# Substitutions at an antibody Fv interface

The target is an acetolactate synthase small subunit C-terminal domain-containing protein from a marine metagenome.

Target sequence: MKKLVPVHKVADFKRDDKNVIFKEMALFKVVGNNSKKEKALKACKKYNAVILDKTNRSYVIQITALRREIDIMAKNLKKFGLVSVSRTGAVAMTRGSEVFK

Starting Fv, numbered sequentially along each chain: VH: EVQLVESGGGVVQPGGSLRLSCVASGFTFSRYQMNWVRQAPGKGLEWVAFVFHDGSLKYYAESVRGRFTISRDDSKNTVFLQMDSLRPEDTAIYYCAKEGDPFSEDDSPNYFPHWGQGTLVTVSS VL: QSALTQPASVSGSPGQSITISCTGTSSDILGDNPVSWYRQHPGEAPKAIIFDDSKRPSGISNRFSGSKFGNTASLTISGLQAEDEADYYCAAFANVELWLFGGGTKVTVL

All structures and binding effects described here are inferred by computation, and none is measured.

## 1. Heavy L57R/light P34T

When you put heavy L57R/light P34T into the binder, predicted affinity falls sharply. In the starting design, our first template, heavy L57 rests against target A74 and light P34 against target K79, both on a lysine-rich helix. The variant cannot be placed reliably on the target. Arginine may be unwelcome near so much positive charge, but either substitution could be responsible, and neither is kept.

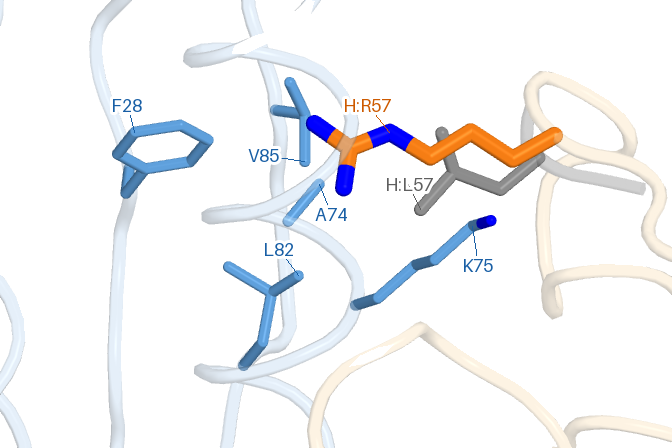
Heavy L57R overlaid on the template's pose near target A74, K75 and L82, with the old side chain gray, the new one orange and target residues blue. Only one of the repeated predictions is pictured each time, with dashes for its possible hydrogen bonds; the description keeps to bonds found in a majority of the models.

## 2. Heavy Y59P

Next is heavy Y59P. Predicted affinity: much worse. The template's tyrosine, in CDR-H2, lies against target K75, whereas the proline variant has no dependable binding geometry. An aromatic ring can cover the hydrocarbon stem of a lysine, and losing that cover is a plausible cost. Proline may also strain the backbone.

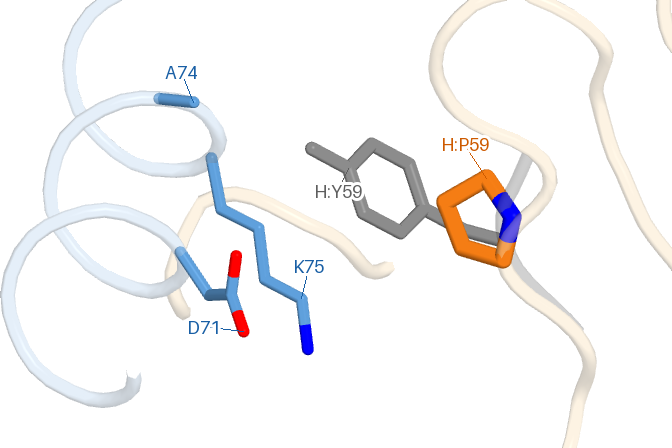
Heavy Y59P overlaid on the template's pose, with target D71, A74 and K75.

## 3. Heavy F50Y

In simulations of the complex, the heavy F50Y variant binds far less favorably than the template. Heavy F50, also in CDR-H2, sits against target K78. Tyrosine adds only a hydroxyl, yet the placement of the Fv becomes uncertain. Perhaps the ring tip has no room for it, or no partner for a buried polar group.

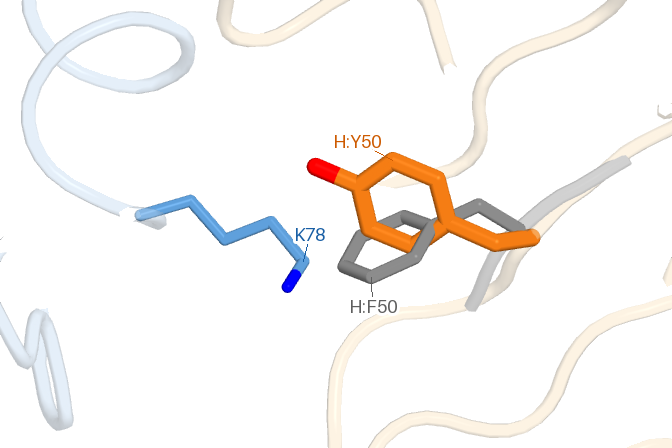
Heavy F50Y overlaid on the template's pose beside target K78.

## 4. Heavy H53N

Put heavy H53N into the binder and expected affinity drops steeply. This CDR-H2 histidine forms a hydrogen bond to the backbone of target V83, in a strand. Asparagine can form hydrogen bonds too, but it is shorter and may not reach. There is no trustworthy model of the new complex to check that idea against.

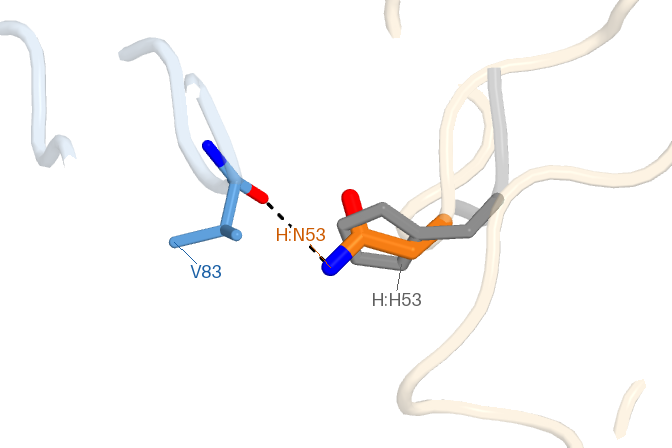
Heavy H53N beside target V83.

## 5. Heavy Y59K

Now take heavy Y59K. Computed affinity: greatly reduced. The ring that meets target K75 is removed, and the variant's contacts cannot be assigned with confidence. Repulsion between lysines could contribute, although the loss with uncharged proline suggests that the missing tyrosine itself matters. The starting design remains the template.

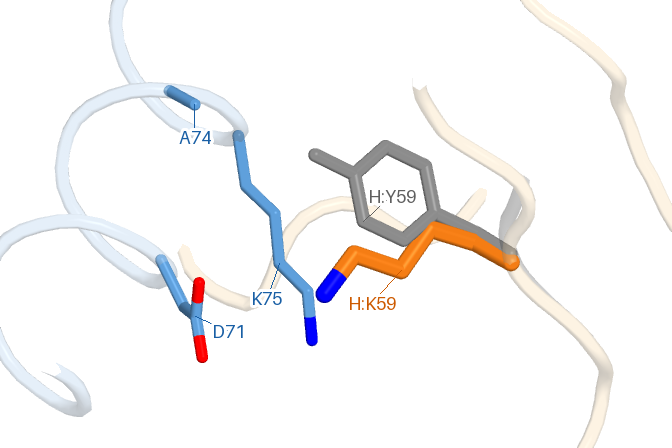
Heavy Y59K overlaid on the template's pose, with target D71, A74 and K75.

## 6. Light P34D

In the modelled complex, the light P34D variant binds more favorably than the template. This CDR-L1 position trades proline's contact with target K79 for a salt bridge to target K36. Elsewhere, the backbone of light N95 gains a hydrogen bond to target K75. A carboxylate suits a surface rich in lysines, so charge pairing probably contributes to the gain. This variant becomes the template.

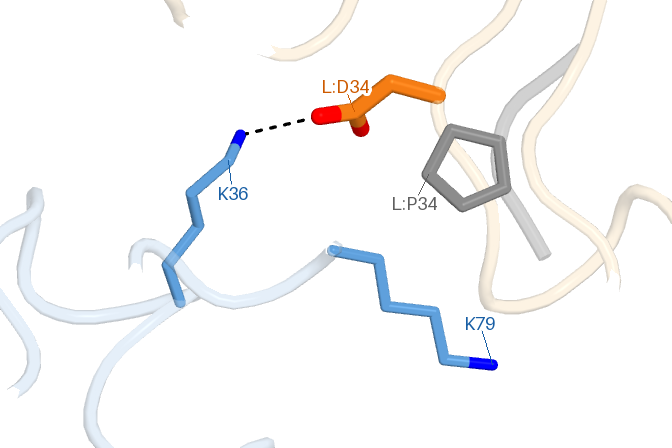
Light P34D with target K36 and K79.

## 7. Light N95G

When you introduce light N95G, predicted affinity rises. The CDR-L3 asparagine hydrogen-bonds to target N76 and, through its backbone, to target K75, while glycine only grazes these residues and target K79. However, neighbouring light V96 now nestles against target I72 and makes a backbone hydrogen bond to target N76.

There are costs: heavy Y59 loses a hydrogen bond to the target K75 backbone, and light F93 loses contact with target K79. Glycine's small size and flexibility may let the loop settle better overall, which shows why you should inspect a substitution's neighbours. Light N95G is carried forward.

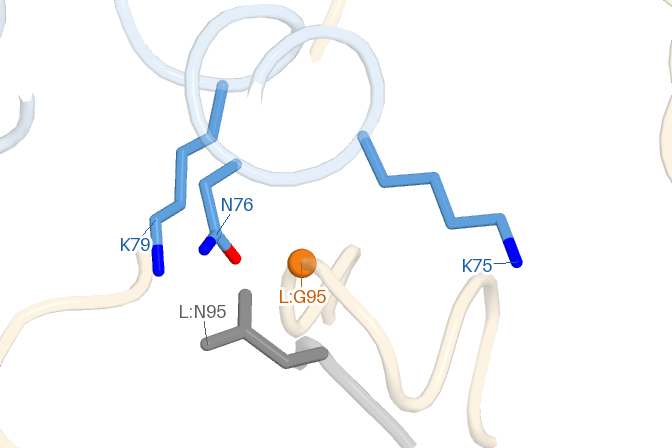
Light N95G with target K75, N76 and K79.

## 8. Heavy S104W/light V96W

Consider heavy S104W/light V96W. Predicted affinity: about the same. Heavy S104, in CDR-H3, scarcely reaches target R57, whereas tryptophan lies against target G32, K36 and G81. Light W96 keeps the backbone hydrogen bond to target N76 but gives up valine's contact with target I72.

Meanwhile, light D32 gains a salt bridge to target K39, and heavy E105 loses its bridge to target R57. Gains and losses may cancel, though the effects of the two substitutions cannot be separated. The template is unchanged.

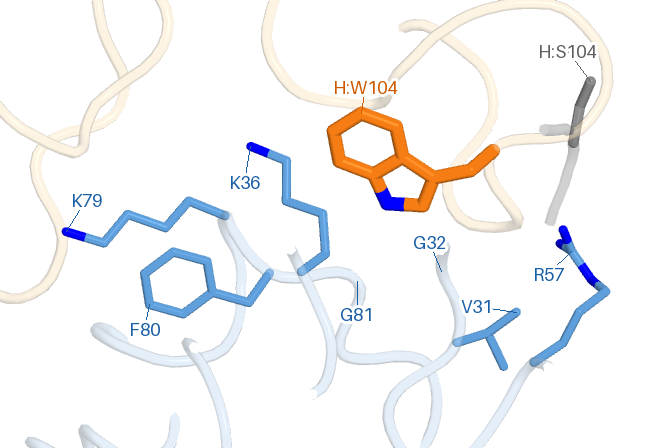
Heavy S104W with nearby target residues including G32, K36, R57 and G81.

## 9. Heavy Y59T

In simulation, the heavy Y59T variant binds much less favorably than the template. Tyrosine leans on target K75, but with threonine no reliable arrangement emerges. Threonine retains a hydroxyl, yet its short, branched side chain probably cannot replace the ring's reach and flat surface. Tyrosine stays.

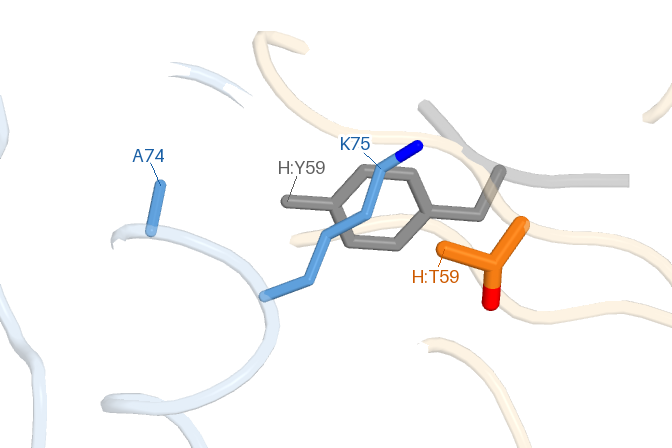
Heavy Y59T with target A74 and K75.

## 10. Heavy N110L/light F93Y

When you put heavy N110L/light F93Y into the binder, computed affinity rises. In CDR-H3, heavy N110 touches target K79 and hydrogen-bonds to its backbone. Leucine gives up that bond but fits against both target K78 and K79. In CDR-L3, light F93 contacts target K78. Tyrosine keeps that contact, extends to target K75 and K79, and hydrogen-bonds to the K75 backbone.

Both substitutions plausibly improve coverage of the lysine stems, a reminder that charged residues offer nonpolar surface too. Neither is tested alone, so the credit belongs to the pair, and both enter the template.

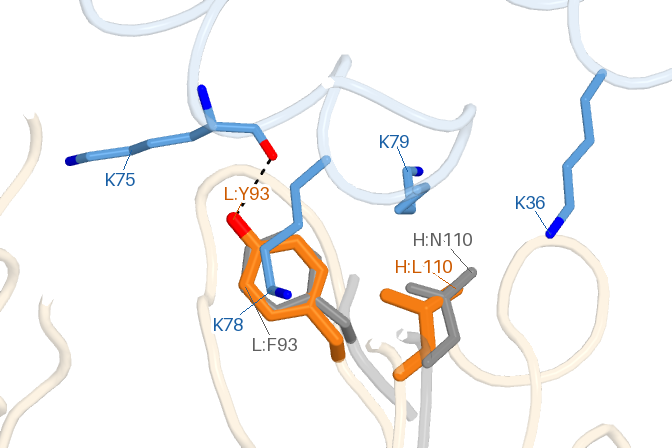
Heavy N110L/light F93Y with target K36, K75, K78 and K79.

## 11. Heavy Y59H

Next is heavy Y59H. Expected affinity: far worse. Histidine still meets target K75 as tyrosine does, but the Fv shifts on the target and light Y93 loses contact with target K79. The smaller, more polar ring may be unable to support the same orientation. Preserving a local contact does not guarantee that the rest of the interface stays put.

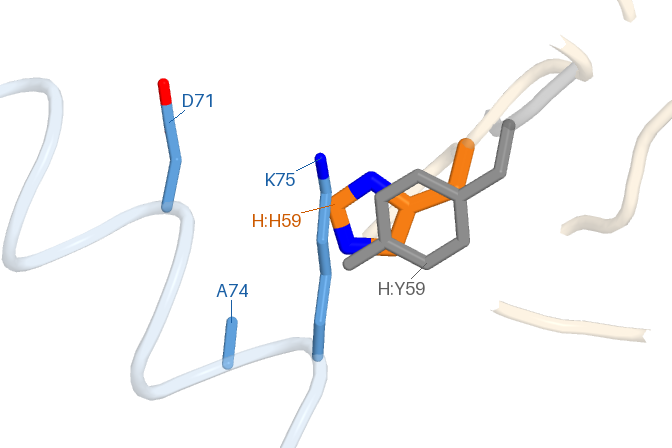
Heavy Y59H with target D71, A74 and K75.

## 12. Heavy L110F

Modelled with the target, the heavy L110F variant binds far less favorably than the template. Leucine fits against target K78 and K79, while phenylalanine leaves the binding mode unresolved. Both are hydrophobic, so the likelier problem is the size and rigid shape of the ring. Leucine is retained.

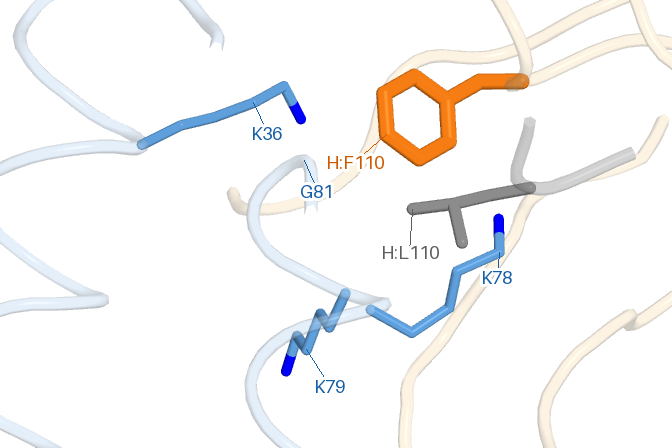
Heavy L110F with target K36, K78, K79 and G81.

## 13. Light V96T

Put light V96T into the binder and predicted affinity holds roughly steady. Threonine, like valine, touches target I72 and makes the backbone hydrogen bond to target N76. Their similar branched shapes probably explain the tolerance. With no clear gain, the template keeps valine.

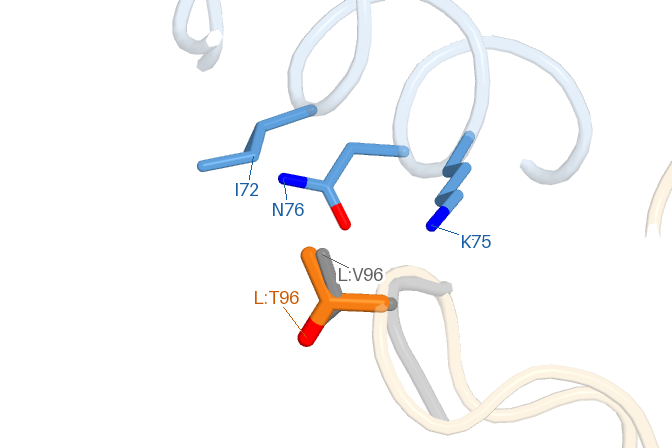
Light V96T with target I72, K75 and N76.

## 14. Light G95H

Now take light G95H. Computed affinity: worse. Histidine presses against target N76, which glycine only brushes. However, light Y93 loses its packing against target K75 and K79, and light V96 loses target I72. As with asparagine, a side chain here seems to keep neighbouring residues from seating well. Glycine stays.

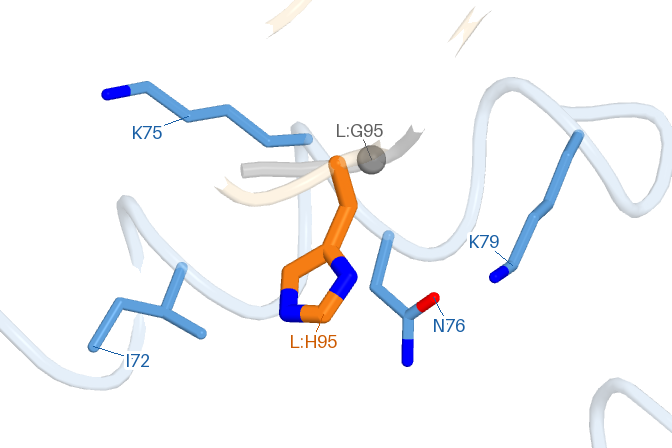
Light G95H with target I72, K75, N76 and K79.

## 15. Heavy E99W/light V96D

In simulations, the heavy E99W/light V96D variant binds much less favorably than the template. Tryptophan removes the charge that lets heavy E99 form a salt bridge with target K78, while aspartate puts a charge where light V96 meets hydrophobic target I72. Either could be damaging, and the modelled complex is too uncertain to say which. Neither is kept.

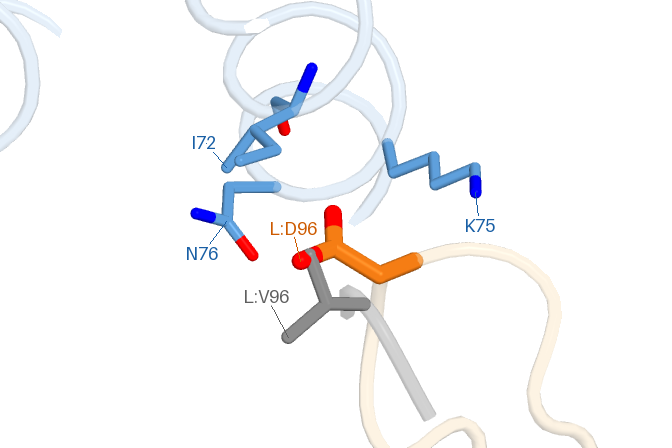
Light V96D overlaid on the template's pose, with target I72, K75 and N76.

## What this target wants from a binder

The best design is variant 10, which carries heavy N110L and light P34D/F93Y/N95G. It is predicted to bind far better than the starting Fv.

Final sequence: VH: EVQLVESGGGVVQPGGSLRLSCVASGFTFSRYQMNWVRQAPGKGLEWVAFVFHDGSLKYYAESVRGRFTISRDDSKNTVFLQMDSLRPEDTAIYYCAKEGDPFSEDDSPLYFPHWGQGTLVTVSS VL: QSALTQPASVSGSPGQSITISCTGTSSDILGDNDVSWYRQHPGEAPKAIIFDDSKRPSGISNRFSGSKFGNTASLTISGLQAEDEADYYCAAYAGVELWLFGGGTKVTVL

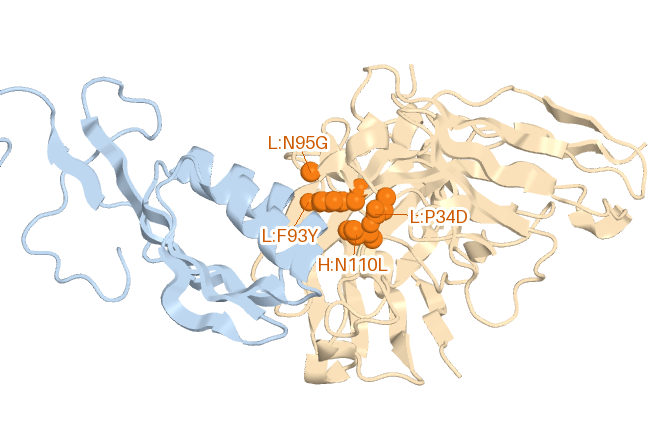
The whole final complex, with the target pale blue, the binder pale orange and side chains that differ from the start as orange spheres.

The predictions favor surrounding the target's helical K75, K78 and K79 with well-fitted aromatic and aliphatic side chains: heavy F50, Y59 and L110, and light Y93 and L98. Heavy L57 covers nearby target A74. Polar partners complete this patch, with acidic heavy E99 pairing with target K78 and light N33 hydrogen-bonding to target K79.

Beside the helix, aromatic heavy F52 and F103 cover target V83, heavy H53 bonds to its backbone, and acidic heavy E105 pairs with target R57. In the light chain, the models favor glycine at 95 and a small branched residue, valine or threonine, at 96. They also favor aspartate at light 34, although its salt bridge to target K36 does not appear in the final interface.

The predictions argue against replacing heavy Y59 or H53, adding a hydroxyl to heavy F50, or adding bulk at heavy L110 or light G95. Arginine at heavy 57, tryptophan at heavy 99, threonine at light 34 and aspartate at light 96 are also suspect, though each is seen only as part of a pair.